Antibody Fv designs against a tyrosine recombinase

The target was a tyrosine recombinase from Enterobacteriaceae, possibly a single domain of it: MNRLLDIDINDPLAVRDRAMLEVMYGAGLRLSELVGLDIKHLDLESGEVWVMGKGSKERRLPIGRNAVAWIEHWLDLRDLFGSEDDALFLSKLGKRISARNVQKRFCRMGHQTRAE

The starting Fv, numbered sequentially along each chain, was: VH: EVQLVESGAEVKKPGASVKVSCKASGYTNENPPMHWVRQAPGQRLEWMGWIFVYYPWIKYSQKFQDRVTITRDTSASTAYMELSSLRSEDTAIYYCARIELTIKGAATLDSLKLKFYWGQGTLVTVSS VL: QSALTQPASVSGSPGQSITISCTGTSSDVGRSHYVSWFQQHPGKAPKLMLYDVSKRPSGVSSRFSGSKSGNTASLTISGLQAEDEADYYCSSRAFGGLGVFGGGTKLTVL

All structures and binding outcomes here were computed rather than measured.

1. Of the starting design and the heavy Y55->Q variant, the better predicted binder was the starting design, which remained the incumbent. In CDR-H2, the tyrosine had hydrogen-bonded to target D11 and rested against D11 and L13. Glutamine only grazed target K92. Although it can donate hydrogen bonds, it apparently lacked the reach and flat surface to stand in for the ring.

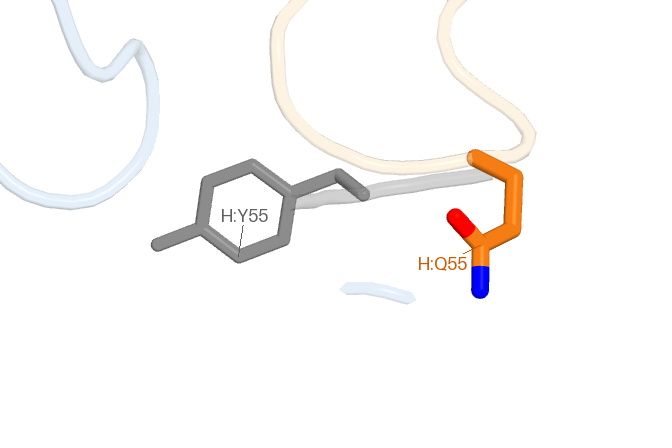
Heavy Y55->Q, with the old binder overlaid on the new pose, the old side chain gray and the new one orange; target residues, blue in close-ups, are too distant to appear here. Here and below, any dashes link polar atoms that lie close in one sampled model; the discussion ignores those that don't recur across predictions.

2. By the model's reckoning, the heavy I103->L variant was a stronger binder than the incumbent, and the replacement was kept. This CDR-H3 isoleucine had only brushed target I9, whereas leucine settled against both I9 and W70. Moving the branch one carbon farther from the backbone probably fitted the same hydrophobic bulk better to this nonpolar patch.

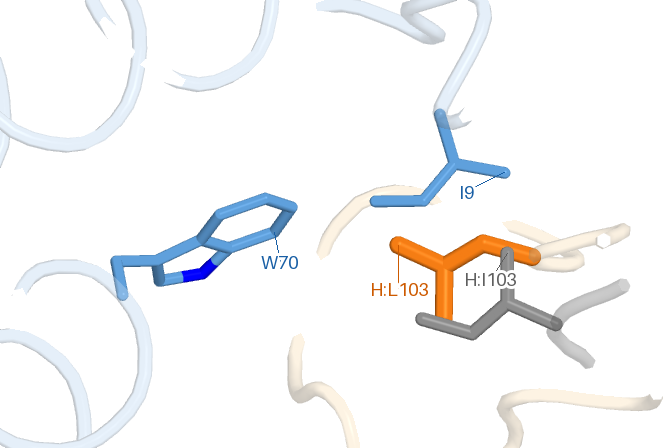
Heavy I103->L with target I9 and W70.

3. The binder bearing heavy N31->S and light G96->L was predicted to engage the target more tightly than the incumbent did, and both replacements were carried forward. Serine in CDR-H1 preserved the hydrogen bond to target D8 and the contact with N10, but no longer touched D11. In CDR-L3, leucine reached target N10, P12 and L77, where glycine had made no steady contact. Heavy K59 also gained a salt bridge to target D79. The added nonpolar surface was a plausible cause, though neither replacement was tested alone.

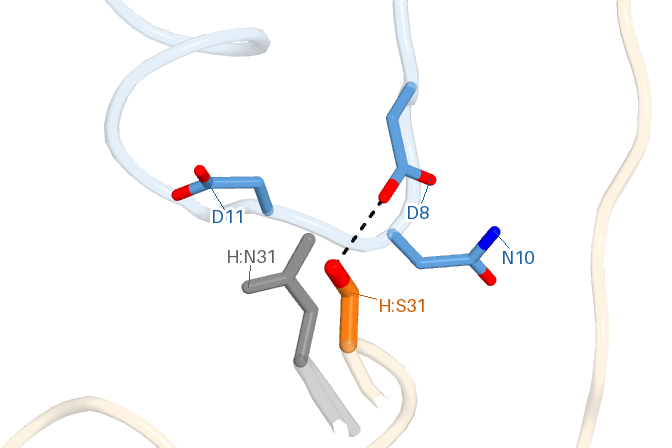
Heavy N31->S with target D8, N10 and D11.

4. Between the incumbent and the variant with heavy P32->Y, F52->Y and W57->F, the predictions favored the incumbent by a wide margin. Heavy Y32 touched target N10, as the CDR-H1 proline had. In CDR-H2, Y52 kept target P12 but lost L80, while F57 lost target L13 and, lacking the indole NH, the hydrogen bond to the L80 backbone. Heavy N29 also let go of target D8. Both loops seemed to have loosened, with no single replacement clearly responsible.

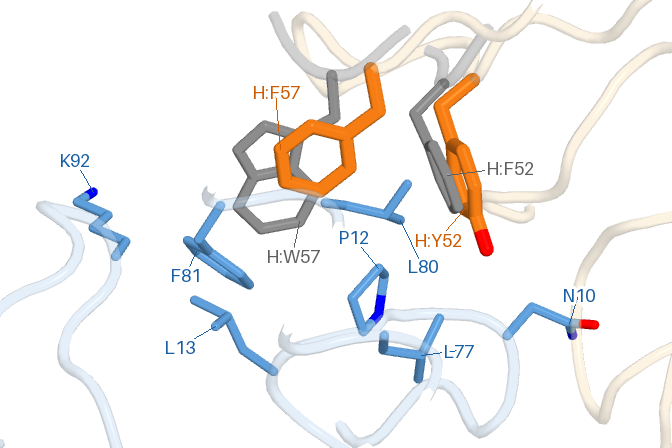
Heavy W57->F and F52->Y near target P12, L13, L80 and F81.

5. The model rated the light L96->W variant a weaker binder than the incumbent. Leucine had spanned target N10, P12 and L77, but tryptophan retained only L77, and heavy W57 came away from target L80. The rigid indole was probably too large for the space that leucine filled.

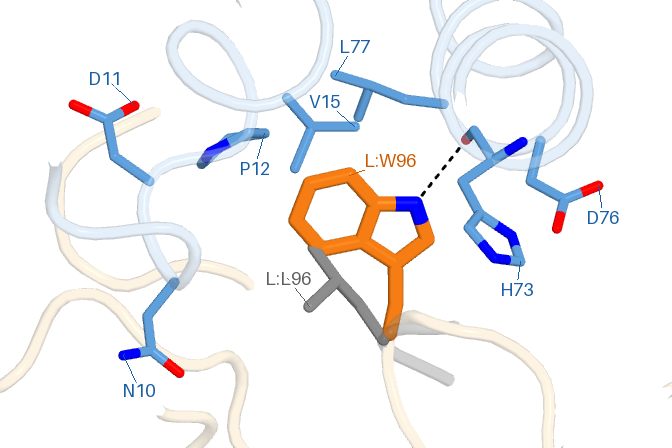
Light L96->W near target N10, P12 and L77.

6. With heavy Y55->F, heavy L109->G and light L96->F, the binder was expected to hold the target far less tightly than the incumbent did. Without its hydroxyl, heavy F55 lost the hydrogen bond to target D11 and barely reached that residue. Glycine in CDR-H3 gave up the leucine's contacts with target W70 and H73, only skimming A69. Light F96, like the tryptophan before it, kept just target L77. Losses at these separate sites probably added up.

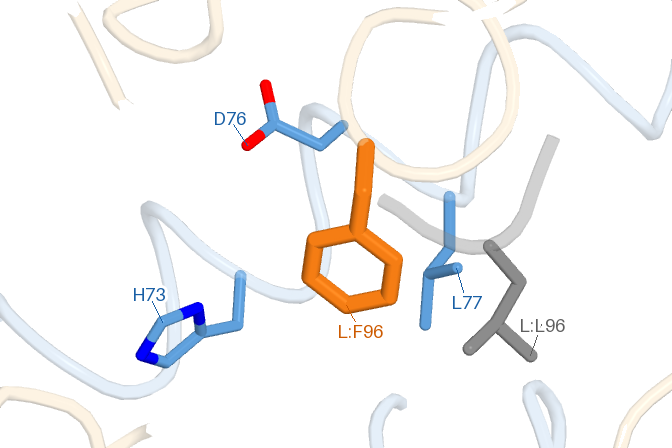
Light L96->F near target H73, D76 and L77, with the old binder overlaid on the new pose.

7. Of the incumbent and the heavy L109->P variant, the better computed binder was the incumbent. Proline still met target W70 and H73 and added A69, so its own contacts did not explain the result. The binder shifted on the target, however, separating heavy W50 from target L77 and heavy W57 from target L80. Proline's constraint on the CDR-H3 backbone may have caused the move.

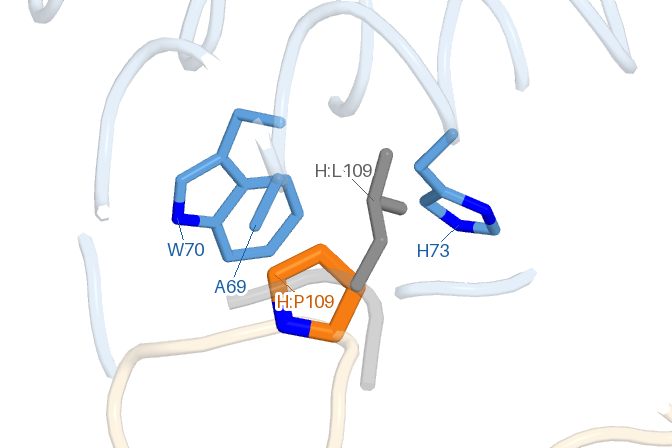
Heavy L109->P with target A69, W70 and H73, with the old binder overlaid on the new pose.

8. By the model's reckoning, the variant with heavy W57->F and light R31->Y was about as good a binder as the incumbent, which stayed in place. Phenylalanine again lost target L13 and the hydrogen bond to the L80 backbone. In CDR-L1, arginine had scarcely touched target E72, whereas tyrosine hydrogen-bonded to it and lay along V68, A69 and E72. Heavy K59 lost its salt bridge to target D79. The gains and losses may have cancelled.

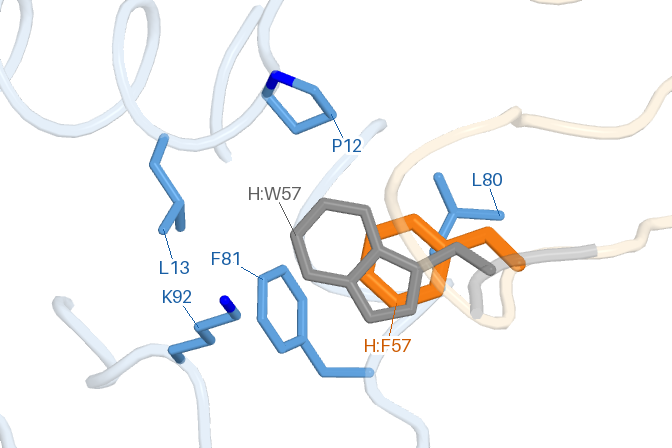
Heavy W57->F near target P12, L13, L80 and F81.

9. The binder bearing heavy W57->F, light S32->R and light G97->I was predicted to engage the target more tightly than the incumbent did, and all three were kept. Heavy F57 held only target L80 and F81. Light S32 in CDR-L1 had made no steady contact, but arginine lay against target E72 and D76 and formed a salt bridge with D76. Light I97 in CDR-L3 just reached target L77, which glycine had not. The backbones of heavy G105 and A106 also gained hydrogen bonds to target R18. A long, positive side chain suited the acidic helix face and offered a likely explanation, although it was never isolated.

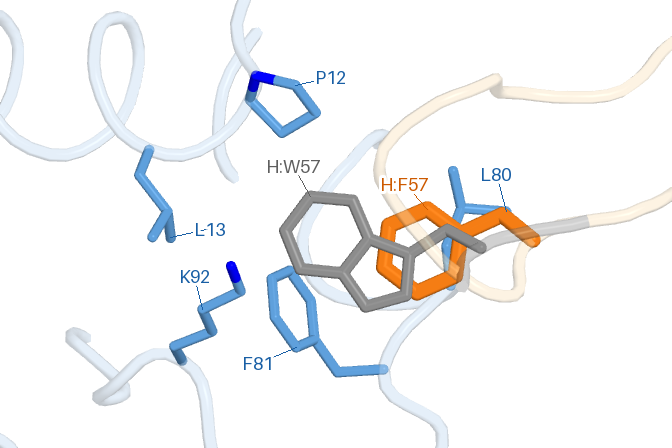
Heavy W57->F near target P12, L13, L80 and F81.

10. Set against the variant with heavy P32->Y, A107->N and L109->P, the new incumbent was much the better predicted binder. Heavy Y32 added a hydrogen bond to target N10. In CDR-H3, however, the backbone at 107 switched its hydrogen bond from target R18 to W70, and P109 traded contact with target W70 for H73. Heavy G105 lost its backbone bonds to target D6 and R18, suggesting that the loop's tip had been dislodged.

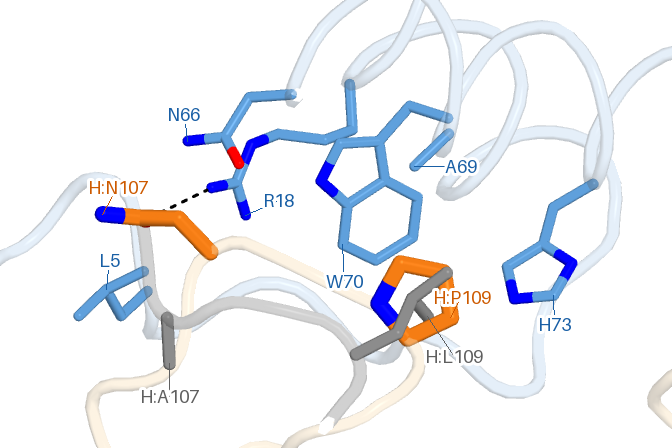
Heavy L109->P and A107->N near target R18, A69, W70 and H73, with the old binder overlaid on the new pose.

11. In the model, the variant with heavy T102->H and L112->F was a weaker binder than the incumbent. Both original CDR-H3 residues had only grazed target I9. Phenylalanine made fuller contact with it, while histidine made no steady contact. Heavy L103 left target W70, and heavy G105 again lost target D6 and R18. The added bulk may have reshaped the loop at a cost greater than the gain.

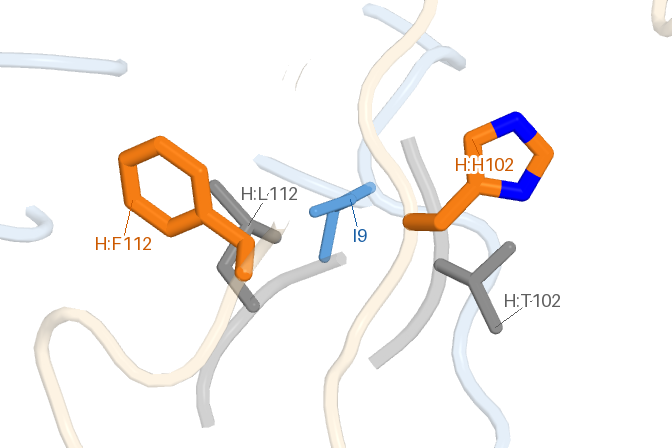
Heavy L112->F and T102->H with target I9.

12. Carrying heavy F52->I, E100->D and L103->I, the binder was expected to engage the target far less tightly than the incumbent did. Isoleucine at 52 kept target P12 but lost L80, and aspartate in CDR-H3 stayed as marginal to target N10 as glutamate had been. Isoleucine at 103 touched target I9 instead of W70, and heavy G105 lost its backbone bonds. This agreed with the earlier preference for leucine at 103, though the other replacements may have contributed.

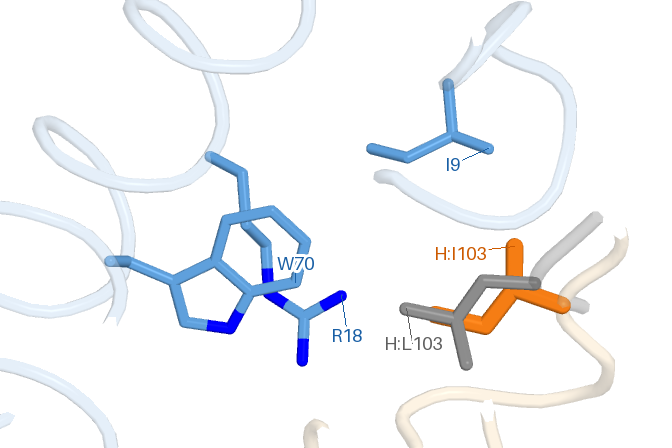
Heavy L103->I with target I9, R18 and W70.

13. Of the incumbent and the heavy A106->G variant, neither was clearly the better predicted binder, so the incumbent stood. The CDR-H3 alanine had rested on target L4 and hydrogen-bonded to R18 through its backbone. Glycine only skimmed target N2, L4 and R18, and heavy G105 also lost its bond to R18. These contacts appeared dispensable, at least while heavy G105 still held target D6.

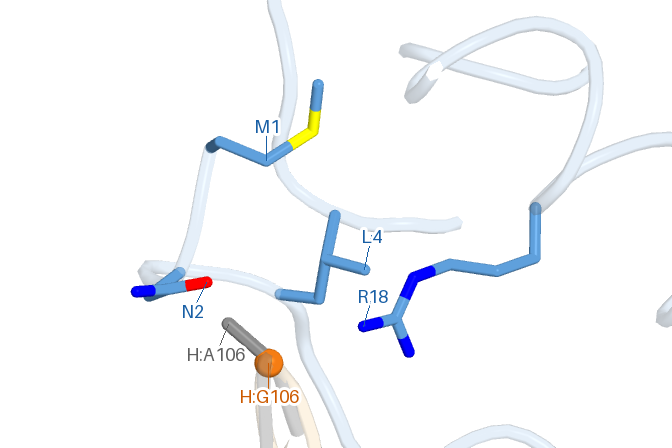
Heavy A106->G with target M1, N2, L4 and R18.

14. By the model's reckoning, the variant with heavy Y55->W, heavy F57->I and light Y34->N was a much weaker binder than the incumbent. Heavy W55 covered target P12 and L13 but made no hydrogen bond to D11. Heavy I57 kept target L80 and lost F81. In CDR-L1, tyrosine had both touched and hydrogen-bonded to target H73, while the shorter asparagine made no steady contact. Light H33 took up a bond to target H73, apparently too little to compensate.

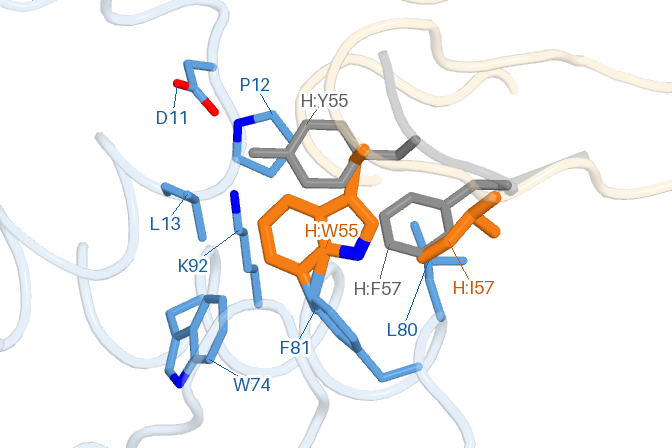
Heavy Y55->W and F57->I near target D11, P12, L13, L80 and F81.

15. The binder bearing heavy P32->L, light F95->W and light L96->F was predicted to engage the target less tightly than the incumbent did. In CDR-L3, W95 kept target V15, W70 and H73, added I9 and L77, and hydrogen-bonded to the I9 backbone. Light F96 retained target N10 and exchanged L77 for P12. Heavy L32 still touched target N10, but neighboring heavy S31 lost both D8 and N10 on the target. Removing the proline may have unsettled CDR-H1 enough to outweigh the tryptophan's gains.

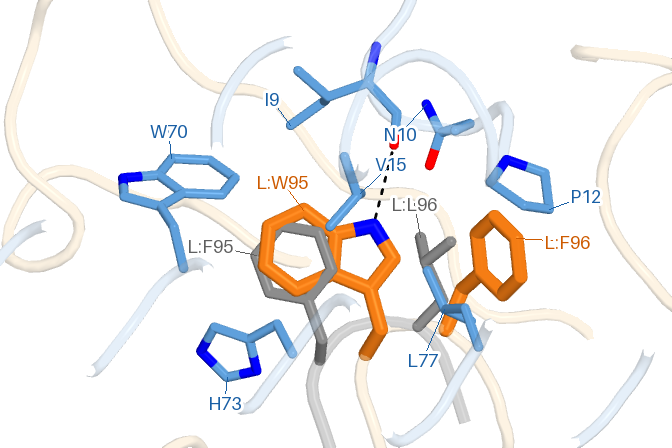
Light F95->W and L96->F near target I9, N10, P12, V15, W70, H73 and L77.

16. Between the incumbent and the variant with heavy S31->D, P32->A and L103->E, the incumbent was by far the better computed binder. Aspartate lost the serine's hydrogen bond to target D8 and placed a negative charge near target D8 and D11. Alanine lost the proline's contact with target N10. Glutamate left target W70 and merely brushed L4, L5, I7 and I9. Charge repulsion and a carboxylate on a nonpolar patch probably both hurt.

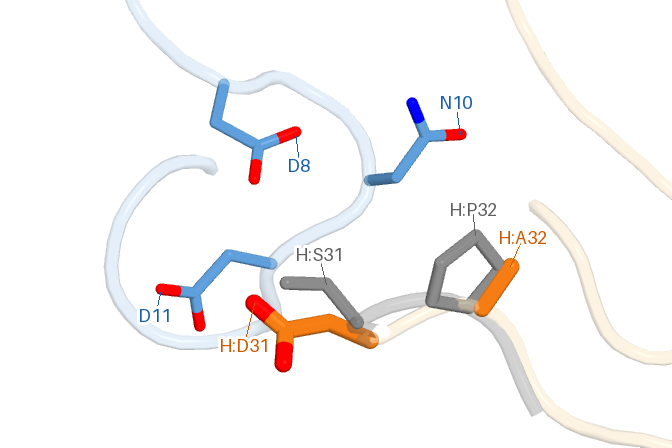
Heavy S31->D and P32->A with target D8, N10 and D11.

17. The model judged the variant with heavy Y55->N, F57->W and A107->T a far weaker binder than the incumbent. Asparagine lost all of the tyrosine's contacts with target D11, P12 and L13. Tryptophan added target P12 and L13 to L80 and F81, but offered nothing to D11. The backbone at heavy 107 bonded to target N66 instead of R18, and heavy G105 lost target D6 and R18. Broader coverage at 57 seemingly could not offset these losses.

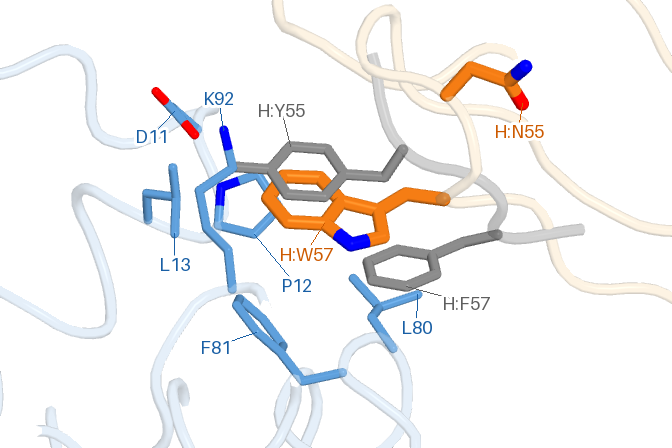
Heavy F57->W and Y55->N near target D11, P12, L13, L80 and F81.

The best design was variant 9, which carried heavy N31->S, W57->F and I103->L with light S32->R, G96->L and G97->I. It had a confidently modelled interface and was predicted to bind far better than the starting design.

Its sequence was: VH: EVQLVESGAEVKKPGASVKVSCKASGYTNESPPMHWVRQAPGQRLEWMGWIFVYYPFIKYSQKFQDRVTITRDTSASTAYMELSSLRSEDTAIYYCARIELTLKGAATLDSLKLKFYWGQGTLVTVSS VL: QSALTQPASVSGSPGQSITISCTGTSSDVGRRHYVSWFQQHPGKAPKLMLYDVSKRPSGVSSRFSGSKSGNTASLTISGLQAEDEADYYCSSRAFLILGVFGGGTKLTVL

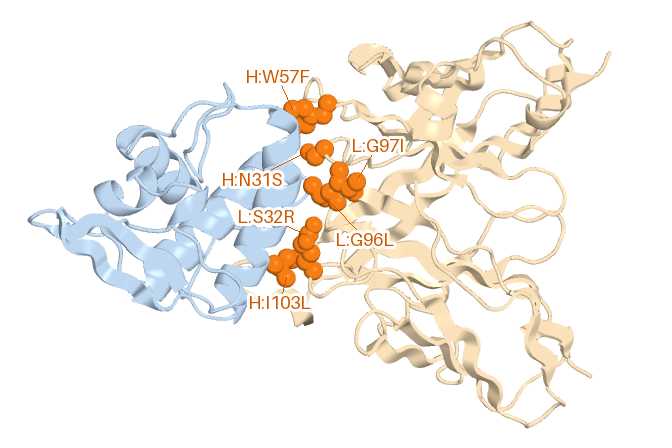
The final complex, with the target pale blue, the binder pale orange and the side chains that differ from the start as orange spheres.

On the target's nonpolar surface, the predictions favored well-fitted side chains over larger ones: leucine at heavy 103 and 109 against target W70, and leucine at light 96 against target N10 and L77. Aromatic rings at heavy 52 and 57 covered target L80, and light F95 covered target V15, W70 and H73. Either phenylalanine or tryptophan could serve at heavy 57.

Around the target's acidic residues, the predictions favored hydrogen-bond donors and positive charge. Tyrosine at heavy 55 was the only residue tried there that bonded to target D11, and every variant without it fared worse. Heavy N29 and S31 met target D8, beside a proline at heavy 32 that no successful variant replaced. Heavy K104 paired with target D6, and light R31 and R32 with target E72 and D76. Light Y34 supplied a ring and a hydrogen bond for target H73.

The predictions disfavored proline at heavy 109 and tryptophan at light 96. On the weaker evidence of combined replacements, they also argued against acidic residues at heavy 31 or 103, phenylalanine at light 96, and larger side chains at heavy 107. They favored leaving the CDR-H3 backbone seated against target D6 and R18, a grip that many of the weaker variants had lost.